The target was a PA14 domain protein from Roseobacteraceae.

Target sequence: MKSFFAKGLAALSLMVAGAVSAAEIEVSPANPQPSGLKSGLKVSYYTGERSVRTVSNAKQRLSKAKPGTPLSGFNYPDKGRGAEVLTSGLAELVVADISGYIKFPAAGTYDLEFFSNDGSEIWIDGKQVAKLNGISPCASAGRPKIKVPSAGWYDFKAVYFQKEGTACLESEWKAPGGKRQLIPNSAFGYK

Starting minibinder: MYPRFVGYYRLDDLDYSYDNYSSNSEVRQRKRELADRYGVDPDDIKISLFRDADGNYYVLFYFEV

Predicted complex (target, then binder):
């Protein structure tokens, strides 16, 4: 009786403090590949309604949306109260239907992040990659890992809404072997 | 291991809190600027929210050496 003294063998637990990796979303390139794209993204707006508070509410208004001035990309940071929402010409009560293509310059896994004020839903290759479903300040809509099989253009769609106050709609990526950065405007195109 | 303090940002937008301050546009922009200065990935810049004795909120930027 009286065991000796293995009590000092605390395993040095490496704190695996990393987030558990999100499942990768595998996407397929547009087929056929588009050519002759204009820089930016198409947008259509529905405006002036105070009852839009969720992505579902926004989607229900898209049939009434009208073409607007195309977006330069997906980087519209918070510029304070009274600033124009995207290209809408308005500071409040905006629903946006956004479409075009995103260019991945190389195959590999990209870590993306999307931010919106207020809500958004984003798809690549018809697959949901991010969603922020409600009224909020500029906040993360998600941090997807995207497995890109080849360089080229991929279908890109988003629905966005803003009720009042301030606004943001922003995107970042960490490309394979790269650092996290804003997704450049040149990564976006439309027919 | 000791944190290396590299900057701060006074956060006075009351719509932000301990749960979401990292998503603020200005906070993210400052993180990118600091990352460029130090030649690191913005993901390597750590942040914490601090409240001083007067109730003002600050975001502290640091990395571990």
């Amino acid at each position: 009786m009286k065991s000796f003294f293995a009590k000092g063998l605390a395993a040095l637990s490496l704190m695996v403090a990393g987030a558990v990796s999100a499942a990768e979303i595998e996407v397929s390139p547009a087929n056929p590949q588009p050519s002759g794209l204009k820089s930016g993204l198409k947008v259509s707006y529905y405006t002036g309604e105070r009852s839009v508070r969720t992505v579902s509410n926004a989607k229900q208004r898209l049939s009434k949306a009208k073409p607007g001035t195309p977006l330069s990309g997906f980087n519209y940071p918070d510029k304070g109260r009274g600033a124009e929402v995207l290209t809408s010409g308005l500071a409040e009560l905006v629903v946006a239907d956004i479409s075009g293509y995103i260019k991945f310059p190389a195959a590999g896994t990209y870590d993306l992040e999307f931010f919106s004020n207020d809500g958004s839903e984003i798809w690549i290759d018809g697959k949901q990659v991010a969603k922020l479903n409600g009224i909020s300040p500029c906040a993360s809509a998600g941090r997807p890992k995207i497995k890109v099989p080849s360089a080229g253009w991929y279908d890109f769609k988003a629905v966005y809404f803003q009720k009042e106050g301030t606004a943001c709609l922003e995107s970042e990526w960490k490309a394979p072997g790269g650092k996290r950065q804003l997704i450049p405007n040149s990564a976006f195109g439309y027919k | 291991m000791y944190p290396r303090f590299v900057g701060y940002y006074r956060l006075d937008d009351l719509d932000y809190s301990y749960d979401n301050y990292s998503s603020n546009s200005e906070v993210r922009q400052r993180k990118r600027e600091l990352a460029d200065r130090y030649g690191v990935d913005p993901d390597d810049i750590k942040i914490s929210l601090f409240r001083d004795a007067d109730g003002n909120y600050y975001v502290l930027f640091y990395f571990e050496v």

All structures and binding changes described here were computed predictions, not measurements.

S25H/P42L changed two sites on the starting binder, the initial baseline. Ser25, in helix 1, lay against the target's Pro77 and Asp78 and hydrogen-bonded to Glu170 and the Asp78 backbone, while loop residue Pro42 rested on target Arg180. In silico, the mutant lowered affinity sharply. His25 kept Pro77 and Glu170 but lost Asp78, and Leu42 still met Arg180. The binder shifted, and its Asp43 lost a salt bridge to target Lys174. The histidine ring may have been too bulky, though either swap could have moved the pose.

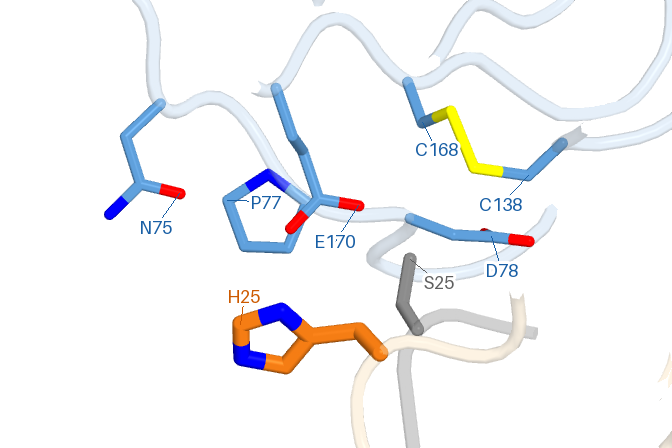
S25H near Pro77, Asp78 and Glu170, with the old side chain gray, the new one orange and target residues blue. Dashes in these pictures mark polar contacts in a single prediction; the text follows the consensus of the predictions, so the two can differ.

S23I/V40W/D43Y altered three binder loop positions. Ser23 sat against the target's Phe115 and Ala139, Val40 grazed Lys179, and Asp43 formed salt bridges with Arg143, Lys174 and Arg180. The predicted verdict was strongly destabilizing for binding. No reliable pose emerged. Removing a carboxylate from a basic patch was a plausible cause, as was the added bulk.

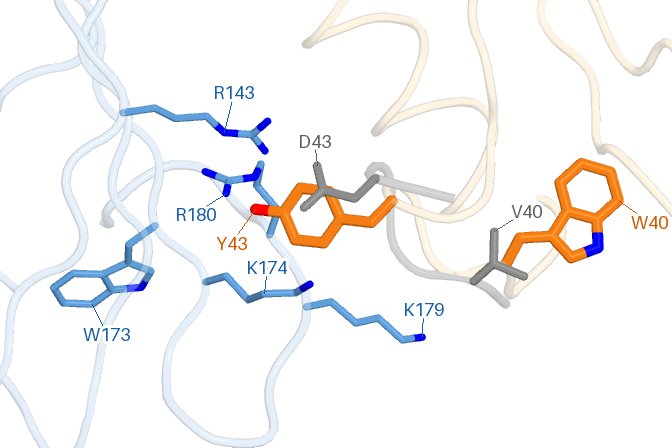
D43Y and V40W on the baseline pose, near Arg143, Lys174, Lys179 and Arg180.

D15N/R28E/P42A replaced loop residue Asp15, which touched target Pro137, and Pro42, the neighbor of Arg180. It also replaced Arg28 in helix 1, which lay on the target's Phe115 and paired with Glu170 and Glu172. With these swaps in the binder, predicted affinity fell steeply. The mutant could not be placed with confidence. Glu28 would have faced two target glutamates, making repulsion a likely contributor.

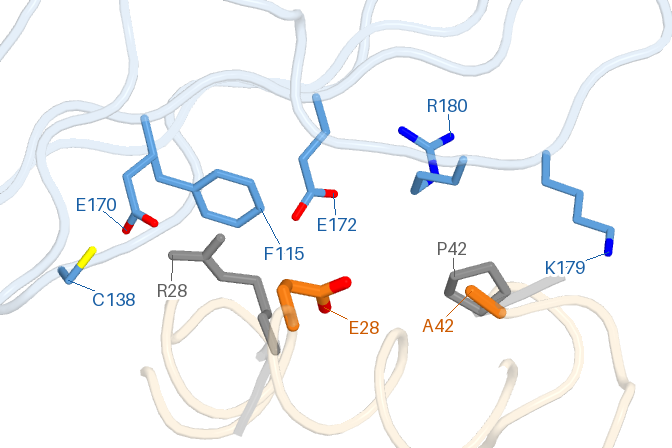
R28E and P42A on the baseline pose, near Phe115, Glu170, Glu172 and Arg180.

Y16L/S25N/D43V changed Tyr16, a loop residue that packed against the target's Pro137 and Cys138 and hydrogen-bonded to the Cys138 backbone. It also replaced Ser25, beside Asp78 and Glu170, and Asp43, at the basic patch. The mutant was expected to weaken the complex greatly. Its position was left uncertain. Leucine lacks tyrosine's ring and hydroxyl, and valine cannot form salt bridges, so several anchors may have failed together.

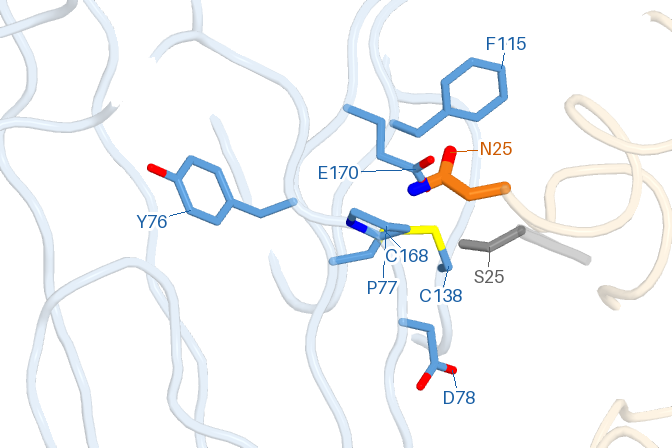
S25N on the baseline pose, near Pro77, Asp78 and Glu170.

Y16I/D41S/D43E again replaced Tyr16, next to Pro137 and Cys138, along with two loop aspartates. Asp41 paired with target Lys174, touched Lys179 and hydrogen-bonded to the Arg180 backbone, while Asp43 bridged the three basic residues. For this mutant, modelled binding was far lower. No dependable complex formed. Keeping a negative charge at 43 was not enough, perhaps because the Asp41 charge and the Tyr16 ring were both gone.

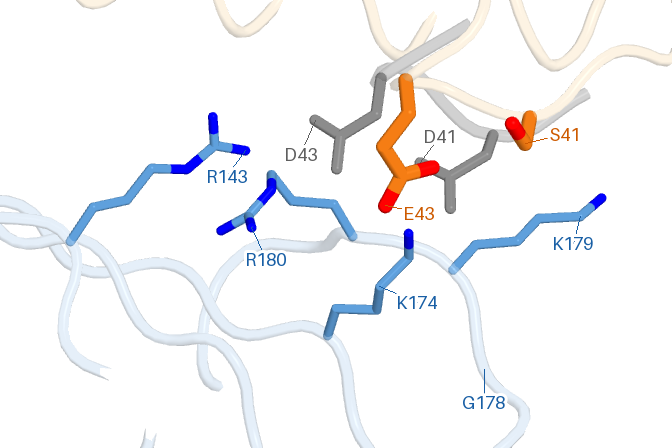
D41S and D43E on the baseline pose, near Arg143, Lys174, Lys179 and Arg180.

S25A/R28E/R32Y ran along one face of helix 1. Ser25 and Arg28 both engaged target Glu170, Arg28 and Arg32 both paired with Glu172, and Arg32 also touched Leu182. The prediction amounted to a major downgrade to binding. The binder found no convincing pose, probably because the helix had lost its hydroxyl and both positive charges facing the acidic strand.

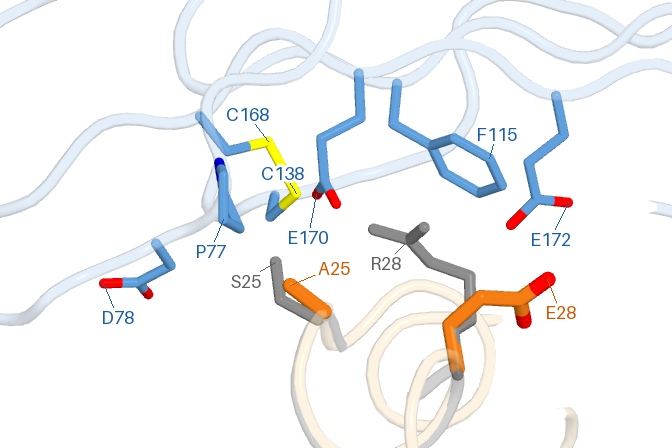
S25A and R28E on the baseline pose, near Asp78, Phe115, Glu170 and Glu172.

D15E/Y16F/P42V changed the binder's loop pair at target Pro137 and Cys138, plus the proline against Arg180. In silico, these swaps lowered affinity. Neither Glu15 nor Phe16 held a consistent contact, and Val42 only brushed Arg180. Phenylalanine kept the ring but not the hydroxyl, suggesting that the hydroxyl helped seat the loop, although its effect was not isolated.

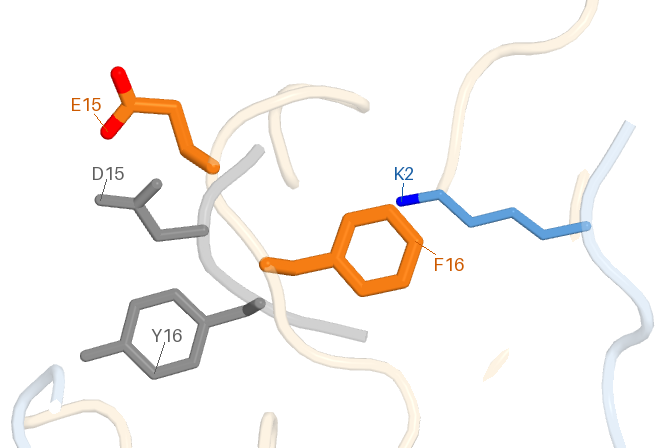
Y16F and D15E, with the old binder laid onto the new pose and target Lys2 drawn.

S25Q/I45M replaced Ser25, the hydrogen-bond partner of target Asp78 and Glu170, and Ile45, a loop residue with no regular target contact. The computed verdict was heavily destabilizing for binding. No trustworthy pose resulted. Glutamine may have been too long for the serine's site, but Met45 could also have disturbed the binder's fold.

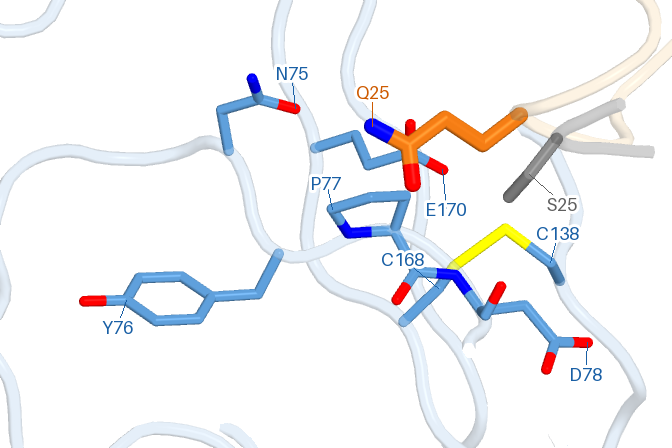
S25Q on the baseline pose, near Pro77, Asp78 and Glu170.

S23H/R28N changed the two binder residues lying on target Phe115, of which Ser23 also touched Ala139 and Arg28 paired with Glu170 and Glu172. Putting in these swaps made predicted affinity drop sharply. The binder's placement was unresolved. Asparagine is short and neutral, so lost salt bridges could explain the result without any charge reversal, though His23 may have contributed.

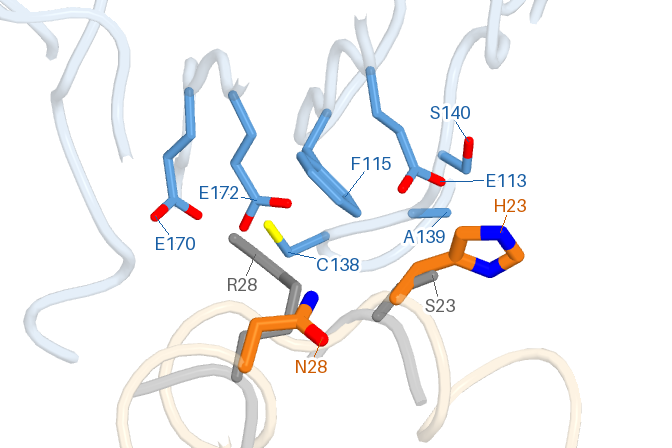
S23H and R28N on the baseline pose, near Phe115, Ala139, Glu170 and Glu172.

R32E/D41N replaced Arg32, which met the target's Glu172 and Leu182, and Asp41, which met Lys174, Lys179 and Arg180. This pair was expected to weaken the complex severely. It yielded no credible pose. One swap set like charges together and the other neutralized a salt-bridge partner, so both probably spoiled the charge match.

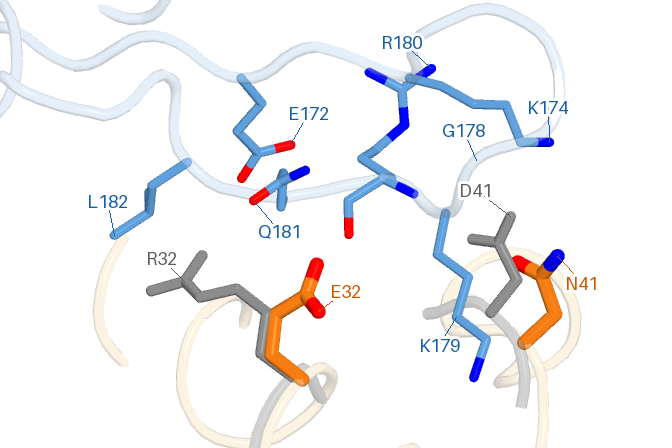
D41N and R32E on the baseline pose, near Glu172, Lys174, Arg180 and Leu182.

S23D/F50E changed Ser23, against target Phe115 and Ala139, and Phe50, a strand 2 residue with no lasting target contact. For this mutant, predicted binding was higher, and it became the baseline. Asp23 kept both contacts, added packing on Ser140 and hydrogen-bonded to its backbone, despite lying near the like-charged Glu113. Glu50 did not engage the target. A short hydrogen-bond acceptor may have suited position 23, but an indirect benefit from Glu50 remained possible.

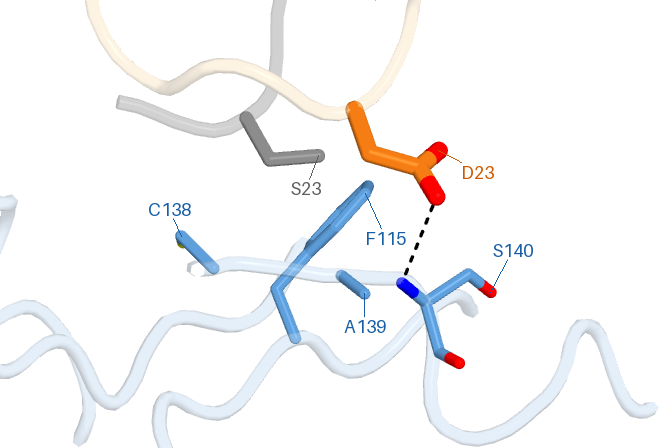
S23D near Phe115, Ala139 and Ser140.

F5Y/D15R/Y58W replaced Asp15, beside target Pro137, along with Phe5 in strand 1 and Tyr58 in strand 3, neither of which held a target contact. In the model, this was a large downgrade to binding. No pose was established, and the old contacts did not explain why.

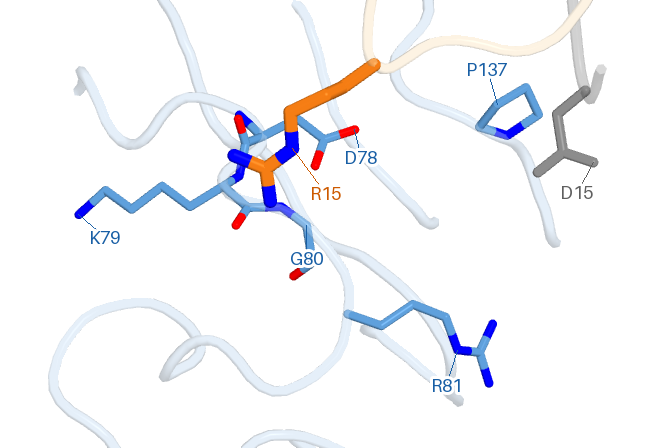
D15R on the baseline pose, near Asp78 and Pro137.

D15R/K31R/R37K combined the same swap beside Pro137 with two conservative changes in helix 1, where Lys31 and Arg37 made no stable target contact. In silico, the mutant raised affinity, and all three swaps entered the baseline. Arg15 kept Pro137, formed a salt bridge with target Asp78 and hydrogen-bonded to Thr166. Arg31 and Lys37 stayed out of the interface, while binder Asp43 lost its packing on Arg180. Arginine's reach and charge offered the likeliest explanation, and the preceding mutant's loss now seemed to involve its strand swaps.

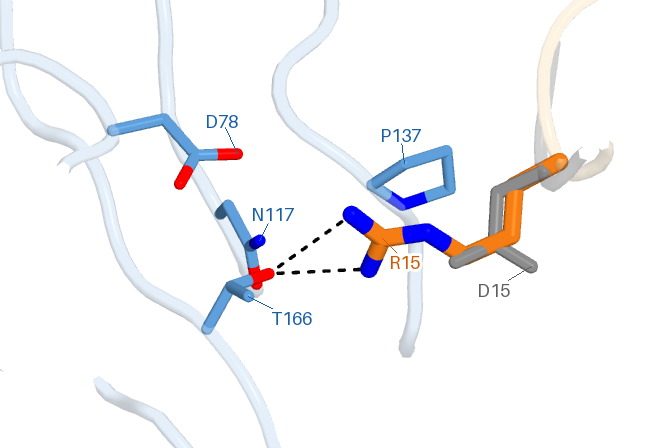
D15R near Asp78, Pro137 and Thr166.

R15D/D23S/S25Q reverted Arg15, which engaged the target's Asp78, Pro137 and Thr166, and Asp23, which engaged Phe115, Ala139 and Ser140. It also replaced Ser25, bonded to Asp78 and Glu170. The predicted verdict was markedly destabilizing for binding. Asp15 kept only Pro137. Ser23 retained the Ser140 backbone bond, so that bond did not require aspartate. Gln25 touched Pro77 and held the Asp78 backbone but lost Glu170. The pose shifted, and binder Gly39 lost its backbone hydrogen bond to Lys179. The missing links from positions 15 and 25 probably both mattered.

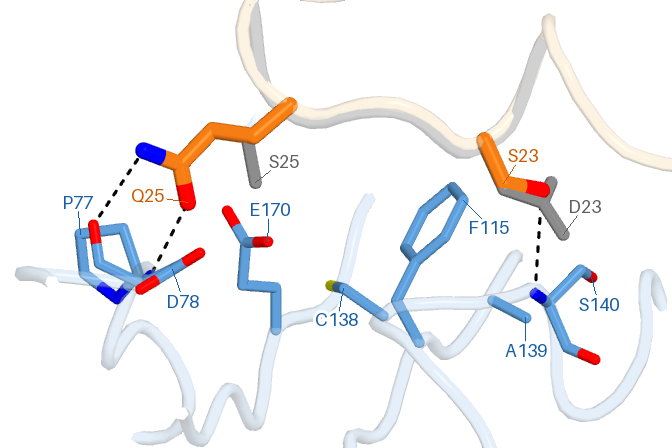
D23S and S25Q near Asp78, Phe115, Ser140 and Glu170, with the old binder laid onto the new pose.

V6I/I47M/Y58W changed one residue in each of binder strands 1, 2 and 3, none in steady contact with the target. With these swaps, predicted affinity rose, and the mutant became the baseline. The new residues did not engage the target either, but binder Asp43 regained its Lys174 salt bridge and its packing on Arg180. Repacking within the binder may have positioned that loop better, though no single swap could be credited. Trp58 was tolerated here, leaving F5Y the main suspect in F5Y/D15R/Y58W.

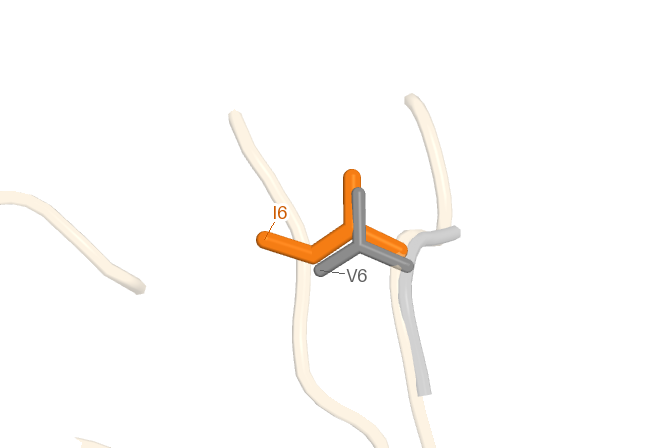
V6I, with no target residue close enough to be drawn.

The best design carried V6I/D15R/S23D/K31R/R37K/I47M/F50E/Y58W. It was predicted to bind far better than the start, with a confidently modelled interface.

Final sequence: MYPRFIGYYRLDDLRYSYDNYSDNSEVRQRRRELADKYGVDPDDIKMSLERDADGNYWVLFYFEV

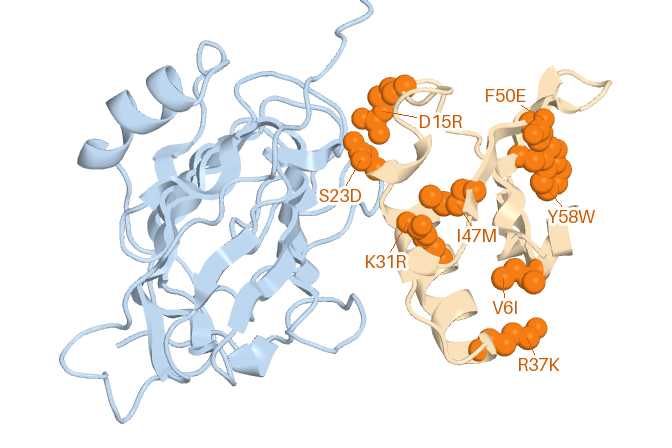
The final complex, with the target pale blue, the binder pale orange and side chains that differ from the start as orange spheres.

Overall, the predictions favored a binder that matched the target's charged patches, although every mutant combined swaps and so each preference remained an inference. The target's Glu170 and Glu172 called for long, positive side chains at binder positions 28 and 32, with arginine also packing on Phe115 and Leu182. The basic patch around Lys174 and Arg180 suited aspartates at 41 and 43, flanking Pro42. Arginine at 15 reached Asp78 and Thr166, and tyrosine at 16 held Pro137 and the Cys138 backbone. Position 25 favored a small serine linking Asp78 and Glu170, and position 23 a short polar residue, aspartate in the best design, against Phe115, Ala139 and Ser140.

The changes to avoid were those that accompanied predicted losses: neutralizing or reversing the charges at 28, 32, 41 and 43, replacing Tyr16, Ser25 or Pro42, and putting a bulky residue at 23. Strand swaps away from the interface appeared in both gains and losses, so they could not be assumed harmless.